Replacements in a minibinder against a DUF3168 protein

The binder covered a largely helical surface of a DUF3168 domain-containing protein from Caulobacteraceae. In the starting model this surface took in the face of one helix, with acidic residues at one end and basic ones further along, and a neighbouring stretch rich in serine and glycine. All structures and effects described here came from a structural model, so they are plausible predictions that have not been checked by experiment.

Target sequence: MADIGTEVQKAVEAELRTNTAVSSLFGGTTRIFTNKALPDSVYPHIIIGEDQIVGDDTECSEEDDVTVNVHVWAREETPEEGVLKAKAIAGAIRRALRKQLMLTGFTVDDWTYEGTRHLGDPDGETAHSIVTFTYLTTAD

Starting binder, 78 residues: NKMSDEEFEEFLEEFIEYLKNNGLGSEETIEKFRELVLEDEDLRDALKSFSFEVAFKFMFKEYKSFVKAEEKLEELSS

Predicted starting complex, target first:
């Protein structure tokens, strides 16, 4: 049985690959990577971060708070369109993930949308947004 | 120049009418897309901050991407 952080990451990826609002923003095939983008990055794409805080501070239980940061990178014909694209993808991610995810070996008891950050694009070319969720999980 | 909420609603209705008048999808497909846009406050606020021309171009590109994704799902379920 994999650890809870890995299972949450897998479930997030699976949800984003099958969600039609998300896939429609990619023309039907969502580009998702775990931890890092491919060397020749194609925009837009989603990166699911692995280095998230995994809470295990609940006594007498197998409950963990798992926080996931989902990164969106977008670059379009103009910087303005890039910003719009990143925000559209981030919004679809928020709607896709505000629910009970299906995990192997664990149950999601609660989910919290922590927020979305739309970061500046320091090069003026690429837009970056981060969607953050926390899931309360219990081992089955 | 930021669009007001009223101006955004007019923009969106003009976009929807453009799709319908040019036969660019079923009424059901167009309505699904409209609802996706209306549910995203951050995207709506961003669209309001750009010119009508930029916002319209973006929306049309996104609509085409949405239609392509819908066609792909239909093929898989056939």
């Amino acid at each position: 049985m994999a650890d809870i952080g890995t299972e949450v990451q897998k479930a997030v990826e699976a949800e984003l690959r099958t969600n039609t609002a998300v896939s429609s923003l990619f023309g039907g095939t969502t580009r998702i990577f775990t931890n890092k983008a491919l060397p020749d990055s194609v925009y837009p794409h989603i990166i699911i971060g692995e280095d998230q805080i995994v809470g295990d501070d609940t006594e007498c239980s197998e409950e963990d708070d798992v926080t996931v940061n989902v990164h969106v990178w977008a670059r379009e014909e103009t910087p303005e369109e890039g910003v719009l694209k990143a925000k559209a993808i981030a919004g679809a991610i928020r709607r896709a993930l505000r629910k009970q995810l299906m995990l192997t070996g664990f149950t999601v008891d609660d989910w919290t949308y922590e927020g979305t950050r739309h970061l500046g694009d320091p090069d003026g070319e690429t837009a970056h947004s981060i969607v953050t969720f926390t899931y309360l999980t219990t081992a089955d | 120049n930021k669009m007001s909420d009223e101006e955004f609603e007019e923009f969106l209705e003009e976009f929807i009418e453009y799709l319908k008048n040019n036969g660019l999808g079923s009424e059901e497909t167009i309505e699904k897309f409209r609802e996706l846009v209306l549910e995203d406050e951050d995207l709506r606020d961003a669209l309001k901050s750009f010119s009508f021309e930029v916002a319209f171009k973006f929306m049309f590109k996104e609509y085409k991407s949405f239609v392509k994704a819908e066609e792909k799902l239909e093929e898989l379920s056939s």

Each variant carried one replacement in the binder and was compared with the current lead, initially the starting design.

The first variant changed serine 65 to aspartate in the binder's fourth helix, where the serine hydrogen-bonded to the backbone of target Ser24 and Gly27. It was predicted to bind more weakly, and the model could not place it reliably. Aspartate probably failed to replace the hydroxyl as a hydrogen-bond donor.

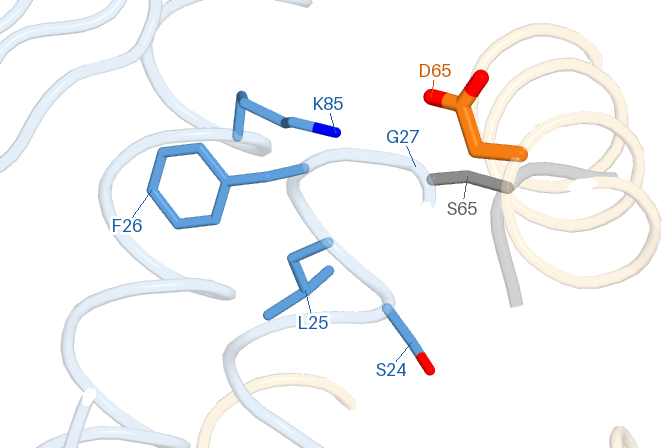
Serine 65 to aspartate near Ser24 and Gly27, with the old side chain gray, the new one orange and target residues blue. Only one of the repeated predictions is pictured each time, with dashes for its possible hydrogen bonds; only those that persist from model to model count as bonds in the text.

Next came aspartate 42 to histidine in the third helix, where the aspartate had no steady contact with the target. Predicted affinity decreased, and the binding arrangement became uncertain. No lost contact explained this, though the negative charge may have suited the basic target residues nearby.

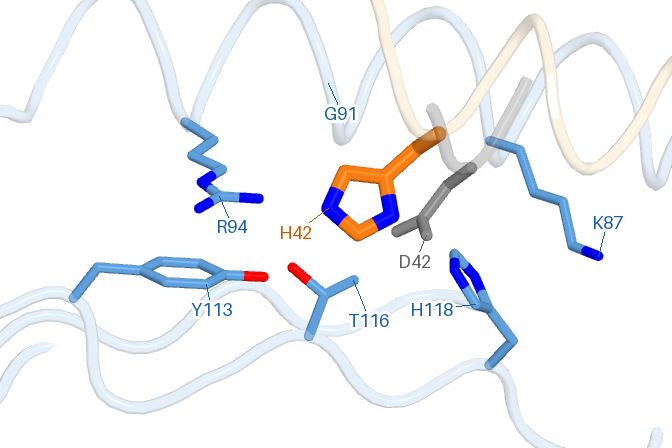
Aspartate 42 to histidine near target Lys87, Arg94 and His118.

Lysine 57 to histidine altered a fourth-helix residue that formed salt bridges with target Glu77 and Glu81. The replacement was predicted to be harmful and gave no dependable model of the complex. Histidine, shorter and mostly neutral, presumably could not serve both carboxylates.

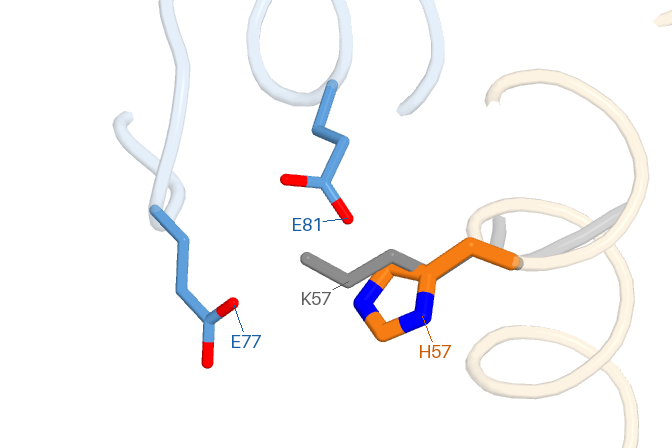
Lysine 57 to histidine, overlaid on the earlier design's pose, beside target Glu77 and Glu81.

Further along that helix, alanine 69 to asparagine changed a residue resting against target Ser24. Predicted affinity stayed about the same, so the alanine was retained. The asparagine hydrogen-bonded to Ser23, Ser24 and the backbone of Gly28, but these extra bonds brought no clear gain.

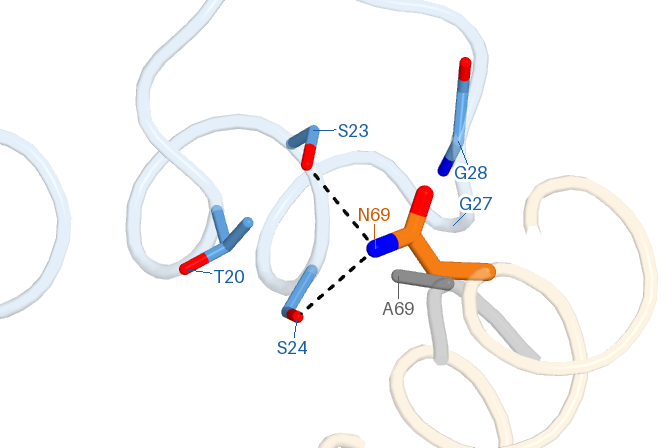
Alanine 69 to asparagine beside target Ser23, Ser24 and Gly28.

Phenylalanine 50 to valine fell in the loop between the third and fourth helices, where the ring lay against target Glu80 and Leu84. This variant was predicted to bind more tightly and became the current lead. Valine touched only Glu80, so added contact was not the explanation. A compact, branched side chain may have fitted the loop better.

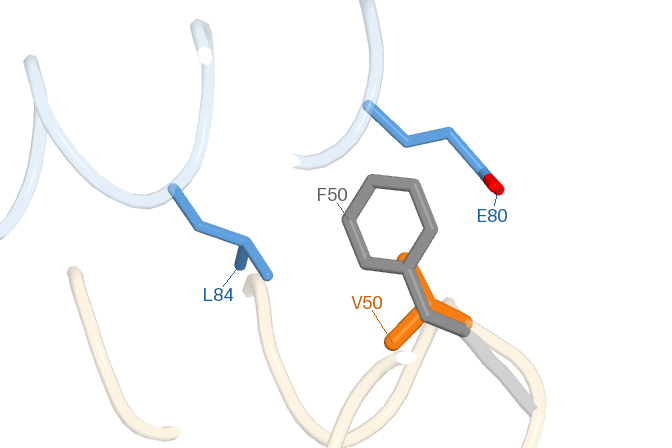
Phenylalanine 50 to valine beside target Glu80 and Leu84.

Phenylalanine 58 to arginine replaced a fourth-helix ring that sat against target Leu84 and Lys85. It was predicted to destabilize the complex severely, leaving the binder's position unresolved. The likely cost was exchanging hydrophobic contact for a positive charge beside a target lysine.

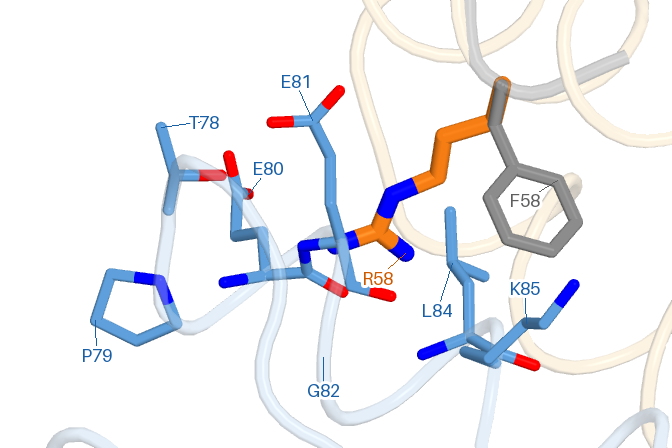
Phenylalanine 58 to arginine, overlaid on the earlier design's pose, near target Glu81, Leu84 and Lys85.

In the current lead, binder Lys68 only grazed target Gly27. Changing lysine 68 to histidine was predicted to be harmless but no improvement, and was not kept. The ring settled against Gly27, a contact that apparently mattered little.

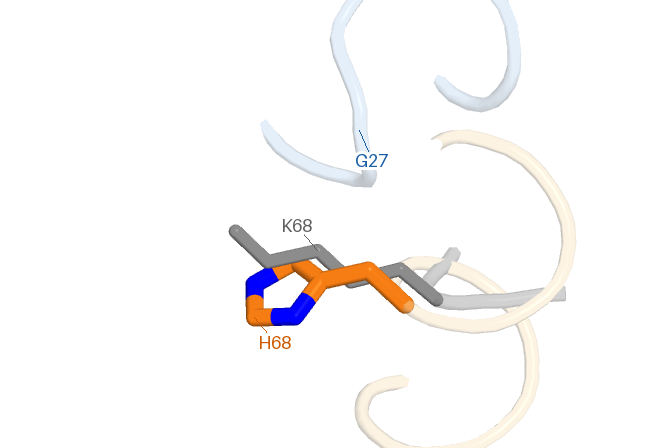
Lysine 68 to histidine beside target Gly27.

Lysine 57 to alanine returned to the residue bridging target Glu77 and Glu81. The change was expected to reduce affinity, and no trustworthy placement emerged. Since histidine had also fared worse, the long, positive side chain was probably what this acidic patch required.

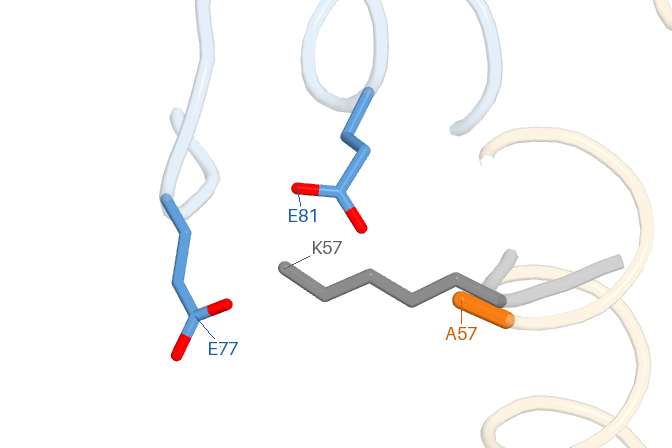
Lysine 57 to alanine beside target Glu77 and Glu81.

Near the end of the fourth helix, leucine 73 to lysine replaced a residue that brushed target Thr20. Predicted affinity was essentially unchanged, and leucine stayed. The lysine found no steady partner, suggesting a peripheral position.

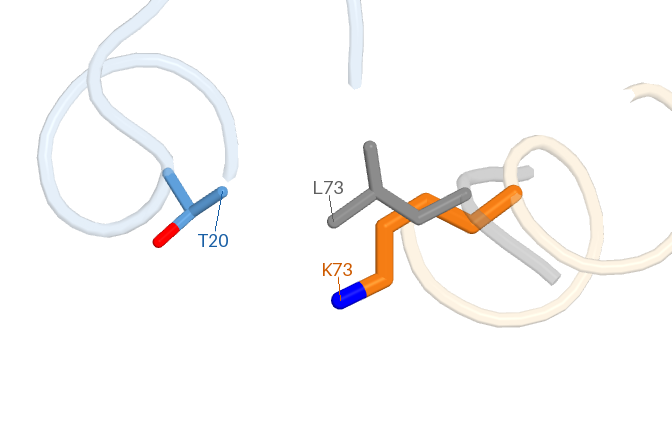
Leucine 73 to lysine near target Thr20.

Aspartate 42 to asparagine removed the charge from a residue still without a steady target contact. The variant was predicted to bind more weakly. Asparagine made only glancing contact with target Lys87 and Gly91. Because the two side chains are similar in size, the result pointed to a role for the negative charge.

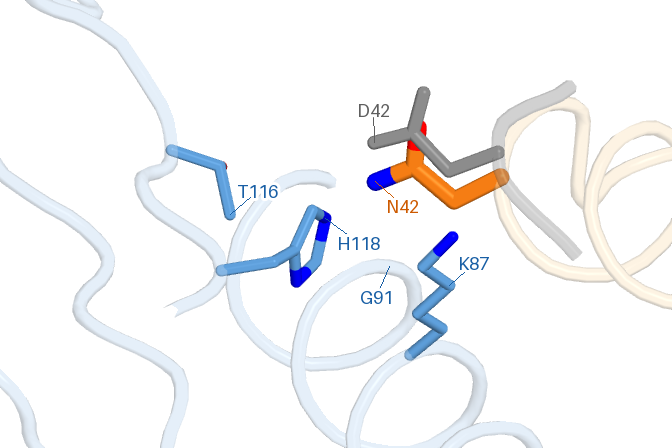
Aspartate 42 to asparagine near target Lys87 and Gly91.

Alanine 69 to leucine enlarged a residue that now touched target Ser24 and Gly27. This was predicted to be harmful. Leucine contacted Ser23, Ser24 and Gly28, but binder Ser65 lost both backbone hydrogen bonds and binder Leu43 left target Ala88. The nonpolar bulk may have pushed the helix off this polar surface.

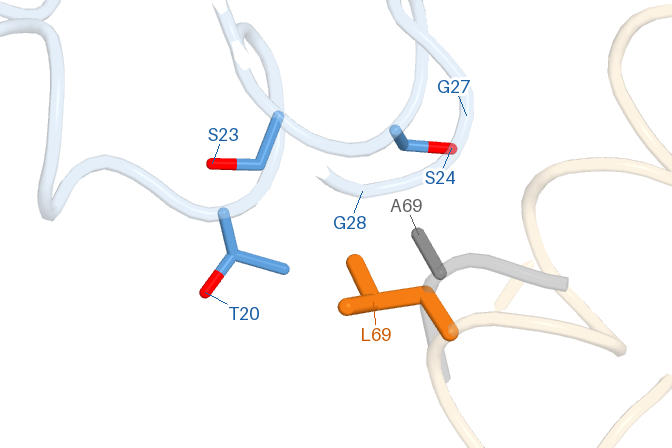
Alanine 69 to leucine beside target Ser23, Ser24 and Gly28.

Valine 50 to methionine revisited the loop residue lying against target Glu80. Predicted affinity fell sharply, and the model gave no reliable arrangement. A long, flexible chain may have suited the loop poorly, although size alone was an unlikely cause, since the larger phenylalanine had supported a well-defined complex.

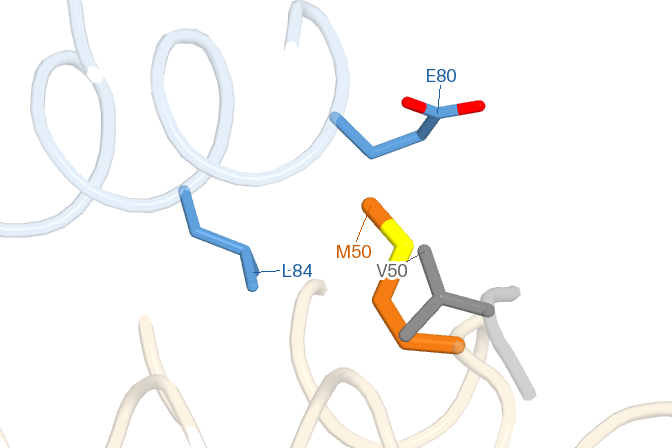
Valine 50 to methionine near target Glu80 and Leu84.

Glutamate 62 to alanine shortened a fourth-helix residue that lay along target Lys85 and formed a salt bridge with it. The replacement was predicted to destabilize the complex, whose geometry became uncertain. Loss of the charge pair was the likely reason.

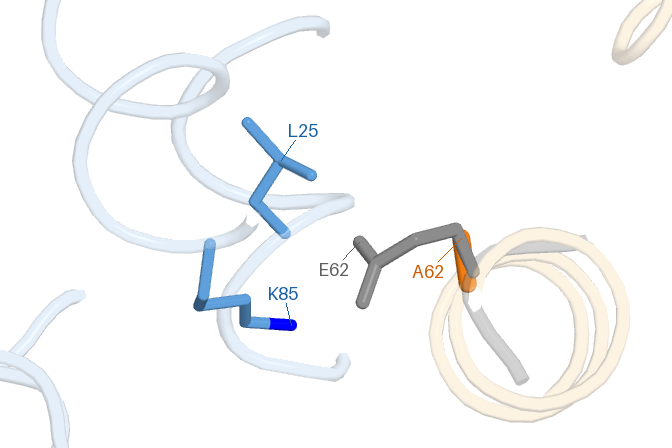
Glutamate 62 to alanine near target Leu25 and Lys85.

Alanine 69 to asparagine was then tried again, now with binder Val50 present and the alanine touching target Ser24 and Gly27. This time it was expected to enhance affinity, and the variant became the current lead. The amide hydrogen-bonded to Ser23 and the Gly28 backbone while keeping both earlier contacts, though binder Leu43 lost touch with Ala88. Those bonds probably helped, but similar ones had formed before, so the contacts did not explain the different outcome.

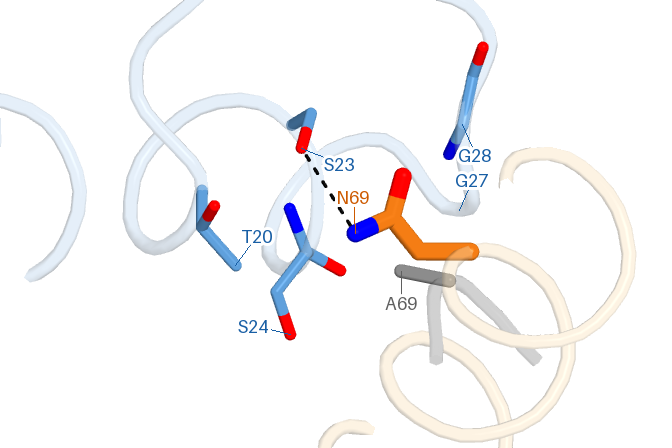
Alanine 69 to asparagine among target Ser23, Ser24, Gly27 and Gly28.

Asparagine 69 to histidine exchanged that amide, bonded to target Ser23 and Gly28, for a ring. Predicted affinity decreased. Histidine kept the Ser23 bond but not the one to Gly28, and binder Ser65, Lys68 and Lys72 each lost an interaction with Gly27 or Gly28. Binder Leu43 and Leu47 regained contacts, evidently without compensating. As with leucine, the larger side chain seemed to disturb its neighbours.

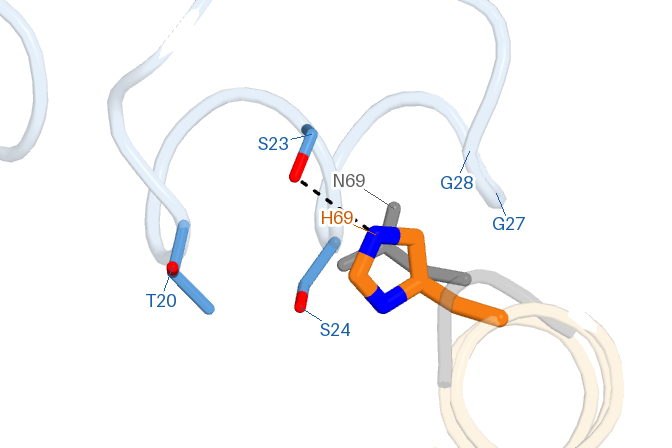
Asparagine 69 to histidine beside target Ser23, Ser24 and Gly28.

Leucine 36 to phenylalanine lay in the second helix, where the leucine had no steady contact with the target. It was predicted to stabilize the complex and was carried forward. The ring reached target Ala21, Ser24 and Leu25, probably covering a small, mostly nonpolar patch. Binder Leu43 also returned to Ala88, and Asn69 gained a hydrogen bond to Ser24 while leaving Gly27.

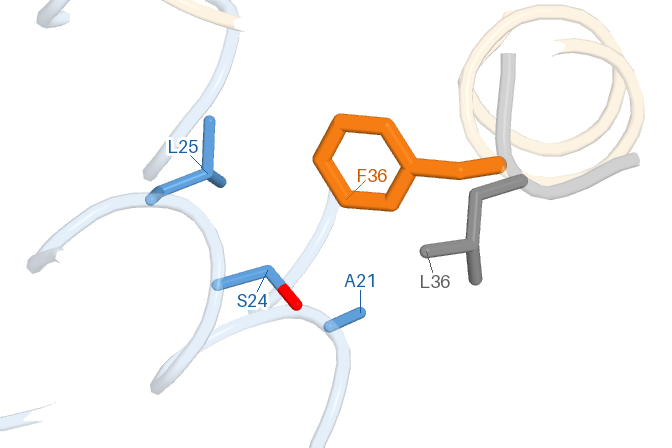
Leucine 36 to phenylalanine beside target Ala21, Ser24 and Leu25.

Aspartate 42 to glutamate lengthened a residue that by now rested against target Gly91. The variant was predicted to bind more tightly and became the current lead. Glutamate touched Lys87 and Gly91, formed a salt bridge with Arg94 and hydrogen-bonded to His118. Binder Glu41 also paired with Arg94, while Asp40 gave up its salt bridge with Arg95 to lie against Ala88, and Glu39 met Arg95 instead. Together with the histidine and asparagine results, this suggested that the position benefited from both negative charge and reach.

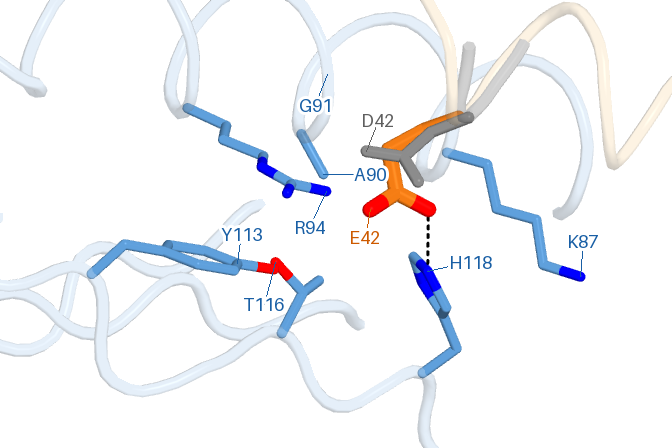
Aspartate 42 to glutamate near target Lys87, Gly91, Arg94 and His118.

That variant was the best overall, combining Phe36, Glu42, Val50 and Asn69. It was predicted to bind far more tightly than the starting design, with a confidently modelled interface.

Final binder: NKMSDEEFEEFLEEFIEYLKNNGLGSEETIEKFREFVLEDEELRDALKSVSFEVAFKFMFKEYKSFVKNEEKLEELSS

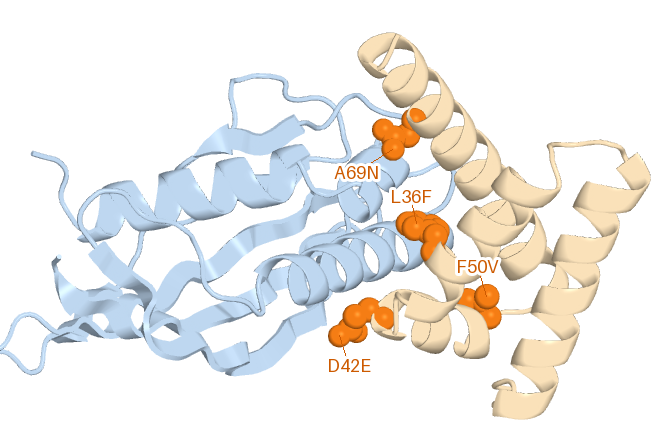
The final complex, with the target pale blue, the binder pale orange and side chains differing from the start as orange spheres.

Overall, the predictions favored a binder that matched the charges along the target helix: lysine at 57 for target Glu77 and Glu81, glutamate at 62 for Lys85, and glutamate at 42 for Arg94 and His118. They favored phenylalanine at 58 over target Leu84 and Lys85, phenylalanine at 36 over Ala21 and Leu25, and compact valine at 50 by Glu80. Binder Leu43, Ala46, Leu47 and Lys61 also lined the interface but were never varied. Against the target stretch from Ser23 to Gly28, small hydrogen-bonding residues did best, with serine at 65 and asparagine at 69, while 68 and 73 each tolerated the one replacement tried. The changes to avoid, by these predictions, were loss of charge at 42, 57 or 62, arginine at 58, aspartate at 65, methionine at 50, and leucine or histidine at 69.